The target was an IS200-like transposase from Pseudomonadota, possibly a single domain of it: MARLPRIVIPGHPHHITQRGNRRSRVFFDEGDYVLYVDLLSEAALKFGTEIWSYCLMPNHVHLIAVPSDKNGLRETFADAAILAISMHT

The starting binder was an antibody Fv: VH: QVQLVQSGAEVKKPGASVKVSCKASGYTSTRYNIHWVRQAPGQRLEWMGWILMGQGAARYSQKFQDRVTITRDTSTTTAYMELSSLRSEDTAVYYCALKPLFGRTGFLSIWGQGTMVTVSS VL: DIVMTQSPDSLAVSLGERATINCKSSQSLLNSNYGRNYLAWYQQKPGQPPNLLIYWASTRASGVPDRFSGSGSGTDFTLTISSLQAEDVAVYYCHQKTLSSQTFGGGTKVEIK

Predicted structure:
């Protein structure tokens, strides 16, 4: 699940980490990274979140993200995590 | 403005390989995907695969996954598509196309000029 | 695999008249989580690469004339050219993407009657 900052300041960069759900595999091959970025792109667009950088690893993800409102990080990363879980079934 | 410039036309014999390049000029970021799409004469467009320019991970269509390799070189902002074990039905125009990551369209907004690959005995 | 079926295969329309192109998918392209149809329309003029016209089923790309419009949802989609111009002679393709695949329709050739 995504580890979000306790304090979210719209328009400012925040460090986000996500770890793989142990009941659902996240990154098992190169194609999974591509699909994750596509899912994140859709969620980021929907909720007005800018992604400044990303680093994908087999079991976790590091990102720098800039939300447009105080709920933007939670909304963005909840959607991306849900879709990533469903991709592996 | 971003432009995609592809390598020139190629003539190959069956069984050979071809490697087509696609240089993104006017774009210094690696926050985009490059897709490869081909079109045989008089036929529909066929999606072959894509690559994350920043990380270098690639995904392939099931039809091509055994014969296609997509790579990139970030220092030259160039993507490559290599198709092996060429057959006459691989004669087509090969396009690269750019999808900006985290952009508004979510689809292929910038296209290269195409590279004609002719496979003949 | 999602099958994309375009109709008609070709279409002849008088200048200034309406052209209507249909695209059907074998599965819904509506993503309920994002409320978007993952369908785009491309124009390909003779000797040129494809050019993006419409994305998300109904949103015109930058620089595309108002006479082009996209409509539909789920499995049935339409591209409409409200008043055909000479420069609109081209082949038009629909394009779907899902998490697992990307497929183009067979194309519709539009000509001047």
């Amino acid at each position: 699940m995504a580890r979000l900052p306790r304090i979210v300041i719209p328009g400012h960069p925040h460090h986000i980490t996500q770890r793989g759900n142990r009941r659902s595999r996240v990154f098992f091959d190169e194609g999974d990274y591509v699909l994750y970025v596509d899912l994140l792109s859709e969620a980021a667009l929907k909720f007005g979140t800018e992604i400044w950088s990303y680093c994908l690893m087999p079991n976790h993800v590091h990102l720098i993200a800039v939300p447009s409102d105080k709920n933007g990080l939670r909304e963005t990363f909840a959607d991306a995590a849900i879709l990533a879980i469903s991709m592996h079934t | 403005q971003v432009q995609l410039v592809q390598s020139g036309a190629e003539v190959k014999k069956p069984g050979a390989s071809v490697k087509v390049s696609c240089k993104a000029s006017g774009y210094t970021s690696t926050r985009y995907n490059i897709h490869w799409v081909r079109q045989a004469p008089g036929q529909r467009l066929e999606w072959m695969g894509w690559i994350l320019m920043g990380q270098g991970a690639a995904r392939y269509s099931q039809k091509f996954q055994d014969r296609v390799t997509i790579t990139r070189d970030t220092s030259t902002t160039t993507a490559y598509m290599e198709l092996s074990s060429l057959r006459s039905e691989d004669t087509a125009v090969y396009y690269c196309a750019l999808k900006p990551l985290f952009g508004r369209t979510g689809f292929l907004s910038i296209w290269g000029q195409g590279t004609m690959v002719t496979v003949s005995s | 695999d999602i099958v994309m079926t375009q109709s008609p295969d070709s279409l002849a329309v008088s200048l200034g008249e309406r052209a209507t192109i249909n695209c059907k998918s074998s599965q819904s392209l509506l993503n309920s989580n994002y409320g978007r149809n993952y369908l785009a329309w491309y124009q390909q003029k003779p000797g040129q690469p494809p050019n993006l016209l419409i994305y998300w089923a109904s949103t015109r790309a930058s620089g595309v004339p108002d006479r082009f419009s996209g409509s539909g949802s789920g499995t049935d989609f339409t591209l409409t050219i409200s008043s055909l111009q000479a420069e609109d002679v081209a082949v038009y393709y629909c394009h779907q993407k899902t998490l697992s695949s990307q497929t183009f329709g067979g194309g519709t050739k539009v000509e001047i009657k």

Residues are numbered sequentially along each chain. Binder residues are marked VH or VL, and the others belong to the target.

The site was mostly helical. It ran from E30 to F47, mixing acidic residues such as D38 and E42 with nonpolar ones such as V34, V37 and L40, and it extended to D79 and L83. Beside it lay the strand residues I51 to Y54 and L56. All structures and outcomes here were computed from models of the interface, not measured. Each variant was built on and compared with the best design so far, called the template.

## Variant 1: VL Y34T

VL Y34T was predicted to weaken binding. In the template, this CDR-L1 tyrosine lay against target A43, K46 and D79. The variant could not be placed reliably, so its contacts were unknown, but threonine was probably too short to cover the same surface. The tyrosine stayed.

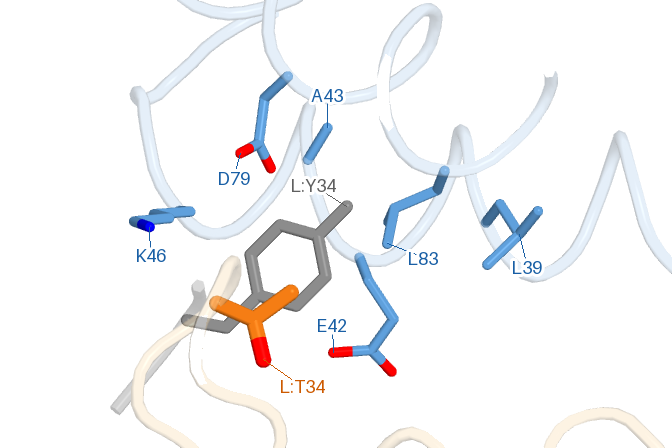
VL Y34T is shown near target A43, K46 and D79, with the old side chain gray, the new one orange and the target's residues blue. Each close-up shows one of several predicted models, with close polar atoms joined by dashes; the discussion ignores those that don't recur across predictions.

## Variant 2: VH F102I

Against the template, VH F102I came out weaker in predicted binding. The CDR-H3 phenylalanine sat between helix and strand, touching target V37, L40, S41, I51 and Y54, while its backbone hydrogen-bonded to S41. No dependable pose emerged with isoleucine. It is also hydrophobic, but its branched shape may have filled this space less well than a flat ring.

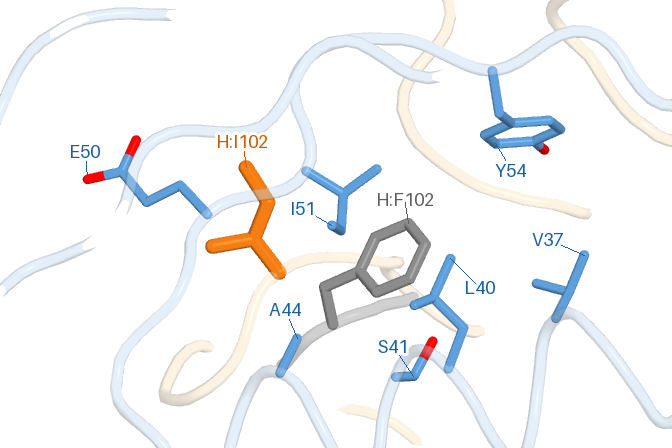
VH F102I is shown with target V37, L40, S41, I51 and Y54.

## Variant 3: VH L52M

The VH L52M variant was modelled as a worse binder than the template. The leucine, in CDR-H2, rested on target V37, and the methionine's placement was uncertain. A longer, more flexible side chain may have been a poorer match for this close nonpolar contact.

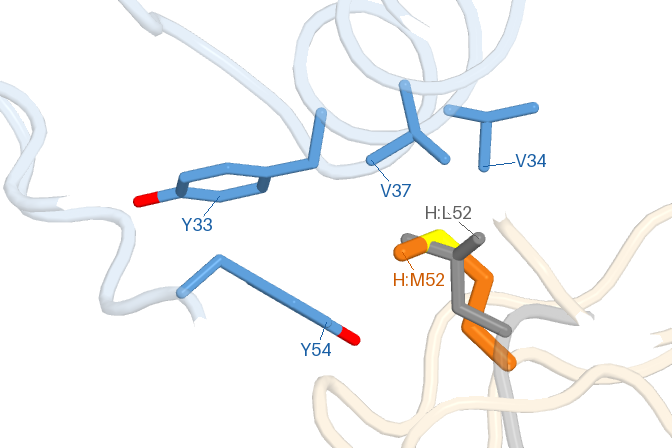
VH L52M is shown beside target Y33, V34 and V37.

## Variant 4: VH F102Y

With VH F102Y, predicted engagement with the target faded sharply. Tyrosine kept the ring and added only a hydroxyl, yet the model found no convincing arrangement for the complex. The largely nonpolar space around target V37, L40 and I51 may have offered that hydroxyl neither room nor a partner.

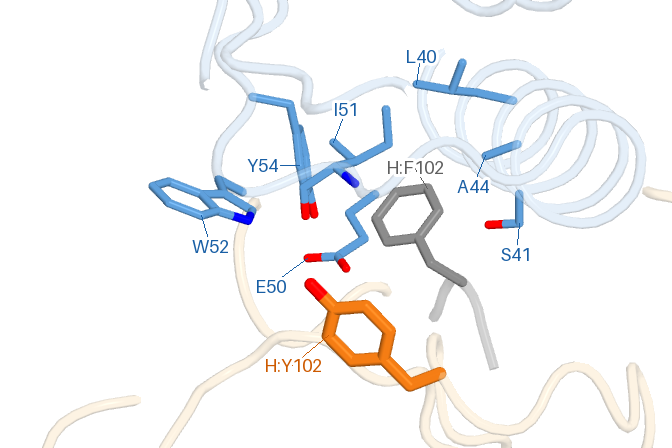
VH F102Y, laid onto the earlier design's pose, is shown with target L40, S41, I51 and Y54.

## Variant 5: VH L52I

VH L52I was an affinity-reducing change in the prediction, and it left the binding geometry unresolved. Isoleucine matches leucine in size but branches closer to the backbone. Together with the methionine result, this suggested that the contact with target V37 depended on shape as well as hydrophobicity.

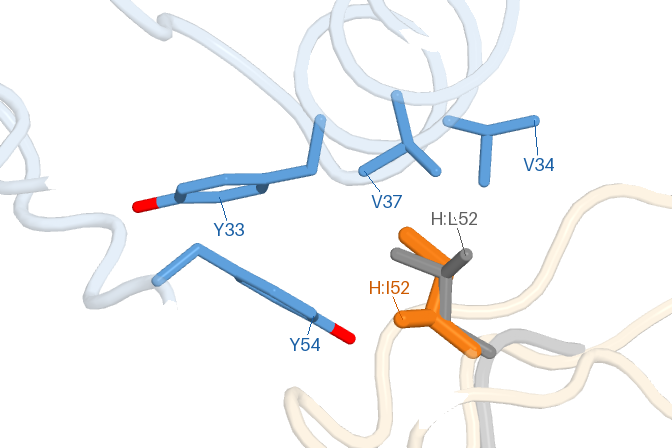
VH L52I is shown with target Y33, V34, V37 and Y54.

## Variant 6: VH A57K + F102L

VH A57K + F102L was predicted to weaken binding greatly. The small CDR-H2 alanine had fitted against target E30 and Y33. A lysine could in principle pair with E30, but there was no trustworthy pose to show it. The leucine meanwhile removed the ring between helix and strand. Either change could have caused the loss, and the starting design remained the template.

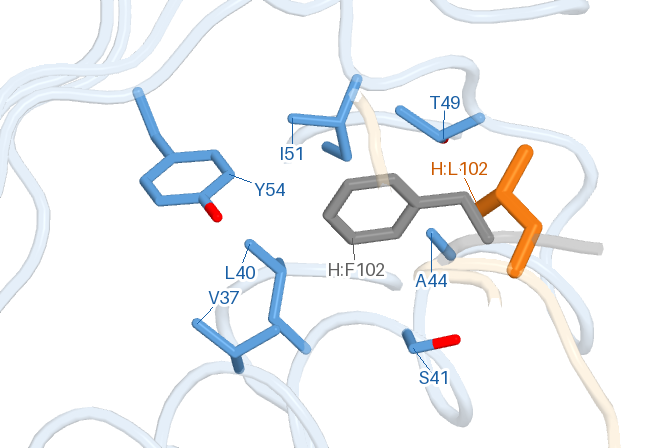
VH F102L, one of the paired changes, is shown with target V37, L40, S41, I51 and Y54.

## Variant 7: VH G54D + G103S

Compared with the template, VH G54D + G103S gave stronger predicted binding. VH G54, in CDR-H2, had made no steady contact, whereas the aspartate hydrogen-bonded to target Y54. In CDR-H3, the glycine had only grazed target L45, and the serine brushed S41 and L45.

Nearby contacts shifted too. VH Q55 left target L56 and gained Y54, VH A58 formed a backbone hydrogen bond with target G31, and VH F102 reached target A44, while VH L101 lost target V37. The new bonds may have helped, and replacing glycines can steady loops, but neither change was tested alone. Both were carried into the new template.

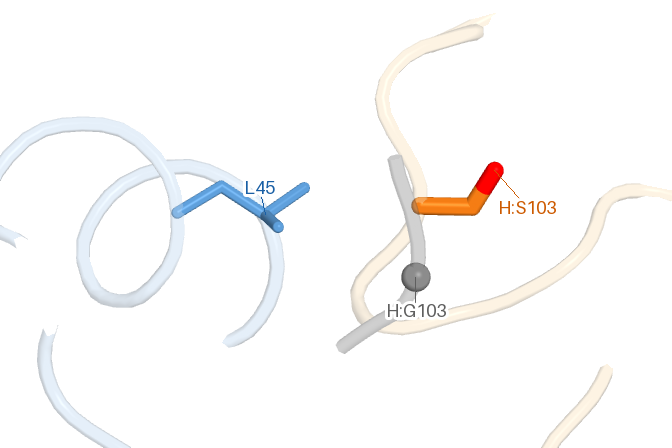
VH G103S, one of the paired changes, is shown next to target L45.

## Variant 8: VH W50L

The VH W50L variant was predicted to bind about as well as the template. The CDR-H2 tryptophan had covered target V34, L35 and D38, and leucine kept only V34. The hydrogen bonds from VH R31 to target I51 and from VH D54 to target Y54 also disappeared, as did VH Q55's contact with Y54.

In exchange, VH L52 met target Y33, VH L101 regained target V37, and VL R36 formed a salt bridge with target E42. The gains and losses apparently balanced, and the template kept its tryptophan.

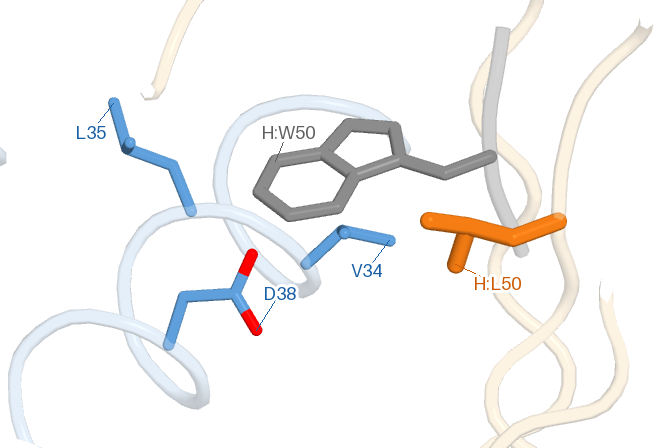
VH W50L is shown with target V34, L35 and D38.

## Variant 9: VH F102T

Under VH F102T, modelled engagement fell steeply. In this template the ring contacted target L40, S41, A44 and I51. The variant had no well-defined pose, but a small, polar threonine would be expected to leave much of that surface uncovered.

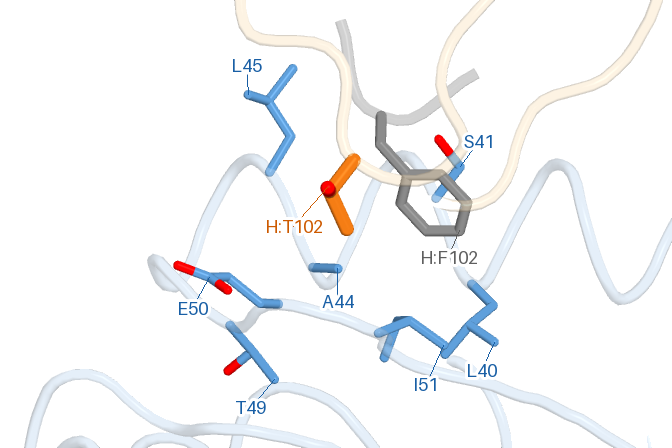
VH F102T is shown with target L40, S41, A44 and I51.

## Variant 10: VH L52H + F102L

VH L52H + F102L reduced predicted affinity by a wide margin. Histidine put a polar ring where leucine had touched target V34 and V37, and the aromatic group at VH 102 was again removed. The complex could not be modelled with confidence. Both positions had already proved sensitive, so the loss could not be assigned to either change.

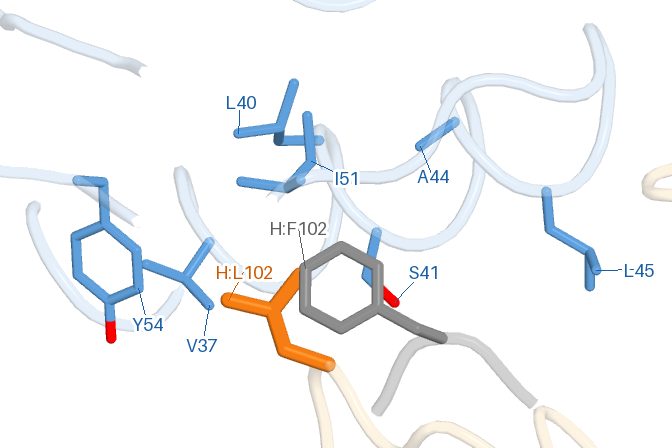
VH F102L, from this pair of changes, is shown with target L40, S41, A44 and I51.

## Variant 11: VH L101H

The predicted effect of VH L101H was much weaker binding. This CDR-H3 leucine lay against target S41, and the histidine variant had no reliable placement. That modest contact did not explain so large a loss. One possibility was that the stiffer, more polar side chain disturbed the loop carrying VH F102.

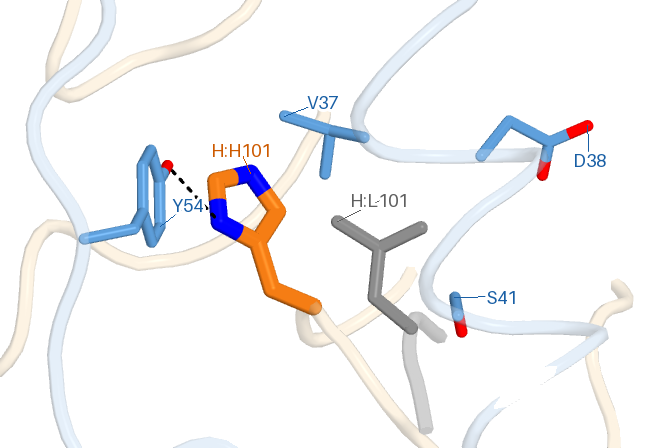
VH L101H is shown near target V37, D38, S41 and Y54.

## Variant 12: VH R31G

Set against the template, VH R31G was far weaker in the prediction. The CDR-H1 arginine had hydrogen-bonded to the backbone of target I51 and W52. Glycine has no side chain to reach that strand, and it can also loosen a loop. How the variant would sit on the target remained unclear.

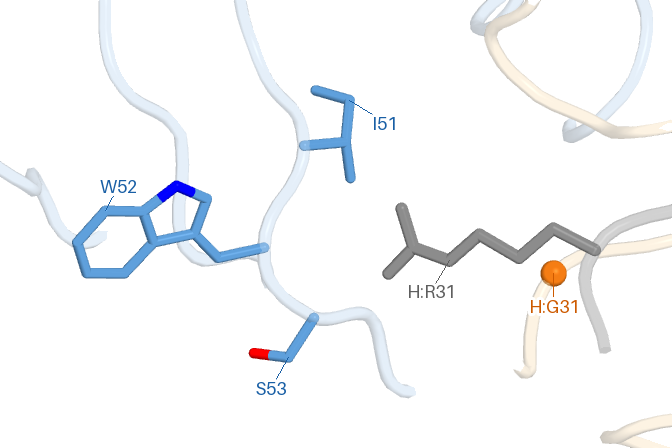
VH R31G is shown beside target I51, W52 and S53.

## Variant 13: VH Q55I

The VH Q55I variant was computed to be a better binder than the template. The CDR-H2 glutamine had leaned on target Y54, while the isoleucine lay against target Y33. Elsewhere, VL Y34 gained contact with target F47. A nonpolar side chain plausibly suited these aromatic surroundings, since it could pack without burying an amide. This variant became the template.

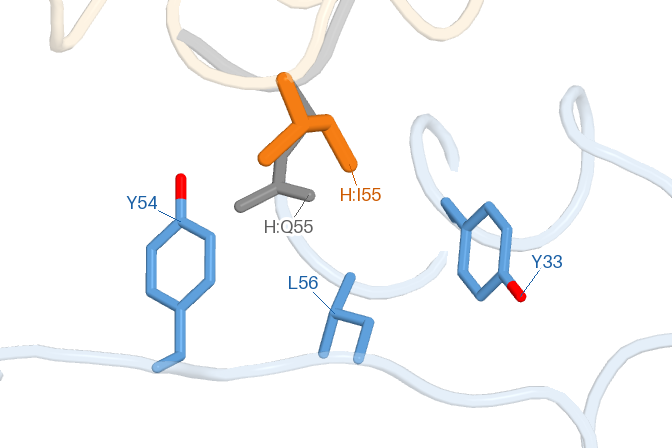
VH Q55I is shown with target Y33, Y54 and L56.

## Variant 14: VH F102G

With VH F102G, predicted engagement dropped heavily, and no credible pose was found. The change removed the whole side chain that had spanned target V37, L40, S41, A44, I51 and Y54. Glycine could in principle still make the backbone hydrogen bond to S41, so the result again pointed to the ring's fit, although added loop flexibility may have contributed.

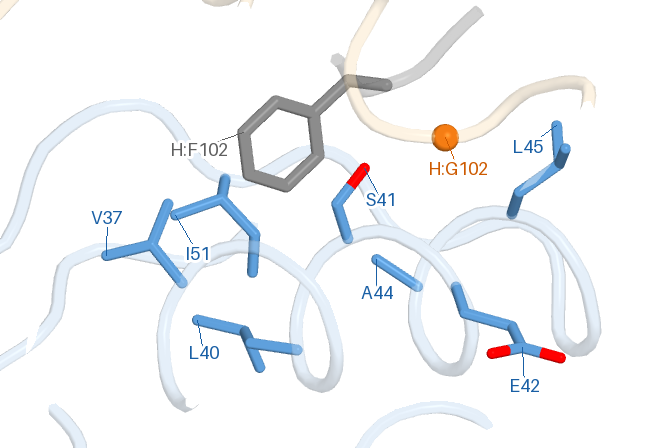
VH F102G is shown with target V37, L40, S41, A44 and I51.

## Variant 15: VH R31A

VH R31A was a strongly affinity-reducing change in the model, with no settled binding geometry. Alanine is less flexible than glycine but equally unable to reach the backbone of target I51 and W52. The two results together suggested that the loss came mainly from removing the arginine's long, hydrogen-bonding side chain.

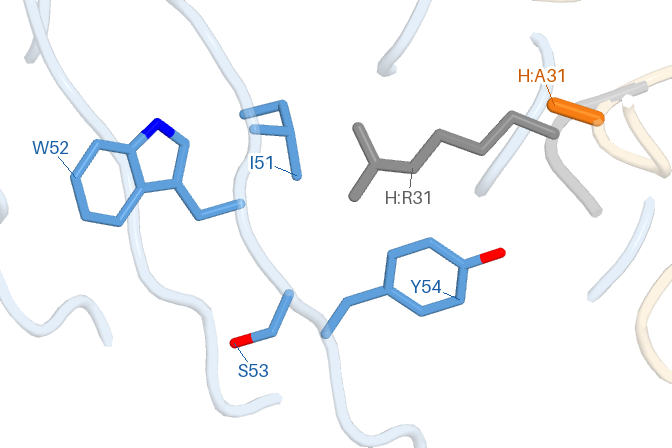
VH R31A is shown with target I51, W52, S53 and Y54.

## Variant 16: VH K99Q

VH K99Q was predicted to strengthen binding. The CDR-H3 lysine had formed salt bridges with target D38 and E42, whereas the glutamine hydrogen-bonded to D38 alone. The contacts by themselves did not explain the gain. In the variant, VL K97 paired with D38 and VL R36 with E42, so another positive charge may not have repaid the cost of shedding its water. The change was kept.

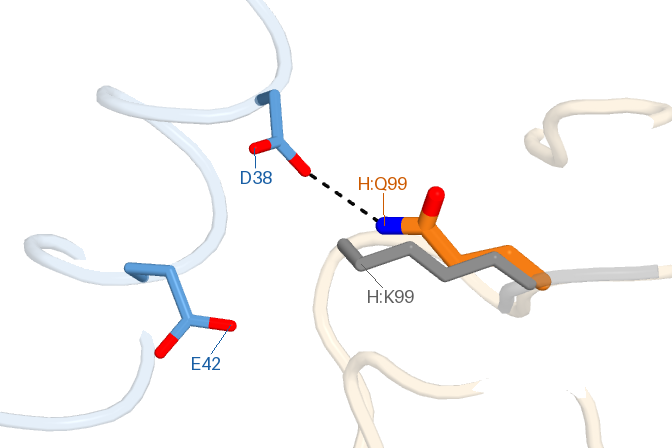
VH K99Q is shown with target D38 and E42.

## The resulting design

The best design carried VH G54D + Q55I + K99Q + G103S, with VL unchanged: VH: QVQLVQSGAEVKKPGASVKVSCKASGYTSTRYNIHWVRQAPGQRLEWMGWILMDIGAARYSQKFQDRVTITRDTSTTTAYMELSSLRSEDTAVYYCALQPLFSRTGFLSIWGQGTMVTVSS VL: DIVMTQSPDSLAVSLGERATINCKSSQSLLNSNYGRNYLAWYQQKPGQPPNLLIYWASTRASGVPDRFSGSGSGTDFTLTISSLQAEDVAVYYCHQKTLSSQTFGGGTKVEIK

Its predicted binding was far better than that of the starting design, and its modelled interface was moderately confident.

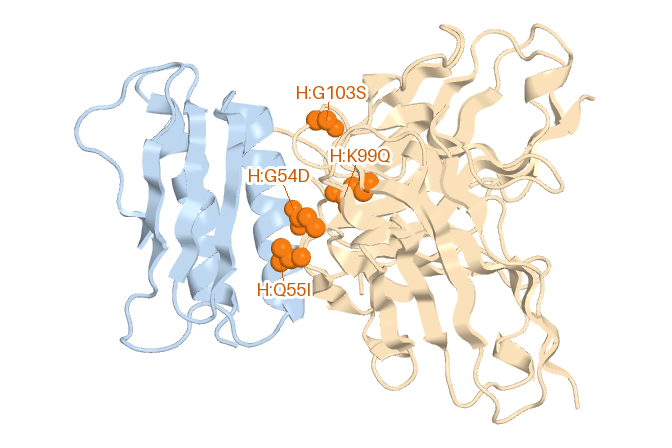
The whole final complex is shown with the target pale blue, the binder pale orange and the side chains that differ from the start as orange spheres.

## What the target wanted from a binder

The predictions favored phenylalanine at VH 102, between the target's helix and strand, and arginine at VH 31, bonding to the backbone of target I51 and W52. They also favored leucine at VH 52 against target V34 and V37, leucine at VH 101 against target S41, and tyrosine at VL 34 across target A43, K46 and D79.

Predicted gains came from nonpolar isoleucine at VH 55 beside target Y33, and from neutral glutamine at VH 99 bonding to target D38, with VL K97 and R36 supplying positive charge to the acidic patch. Aspartate at VH 54, bonding to target Y54, was supported only together with serine at VH 103. VH 50 accepted either tryptophan or leucine.

The predictions argued against shortening VH R31 or VL Y34, placing histidine at VH 101, and every replacement tried at VH 52 and 102, even close chemical relatives.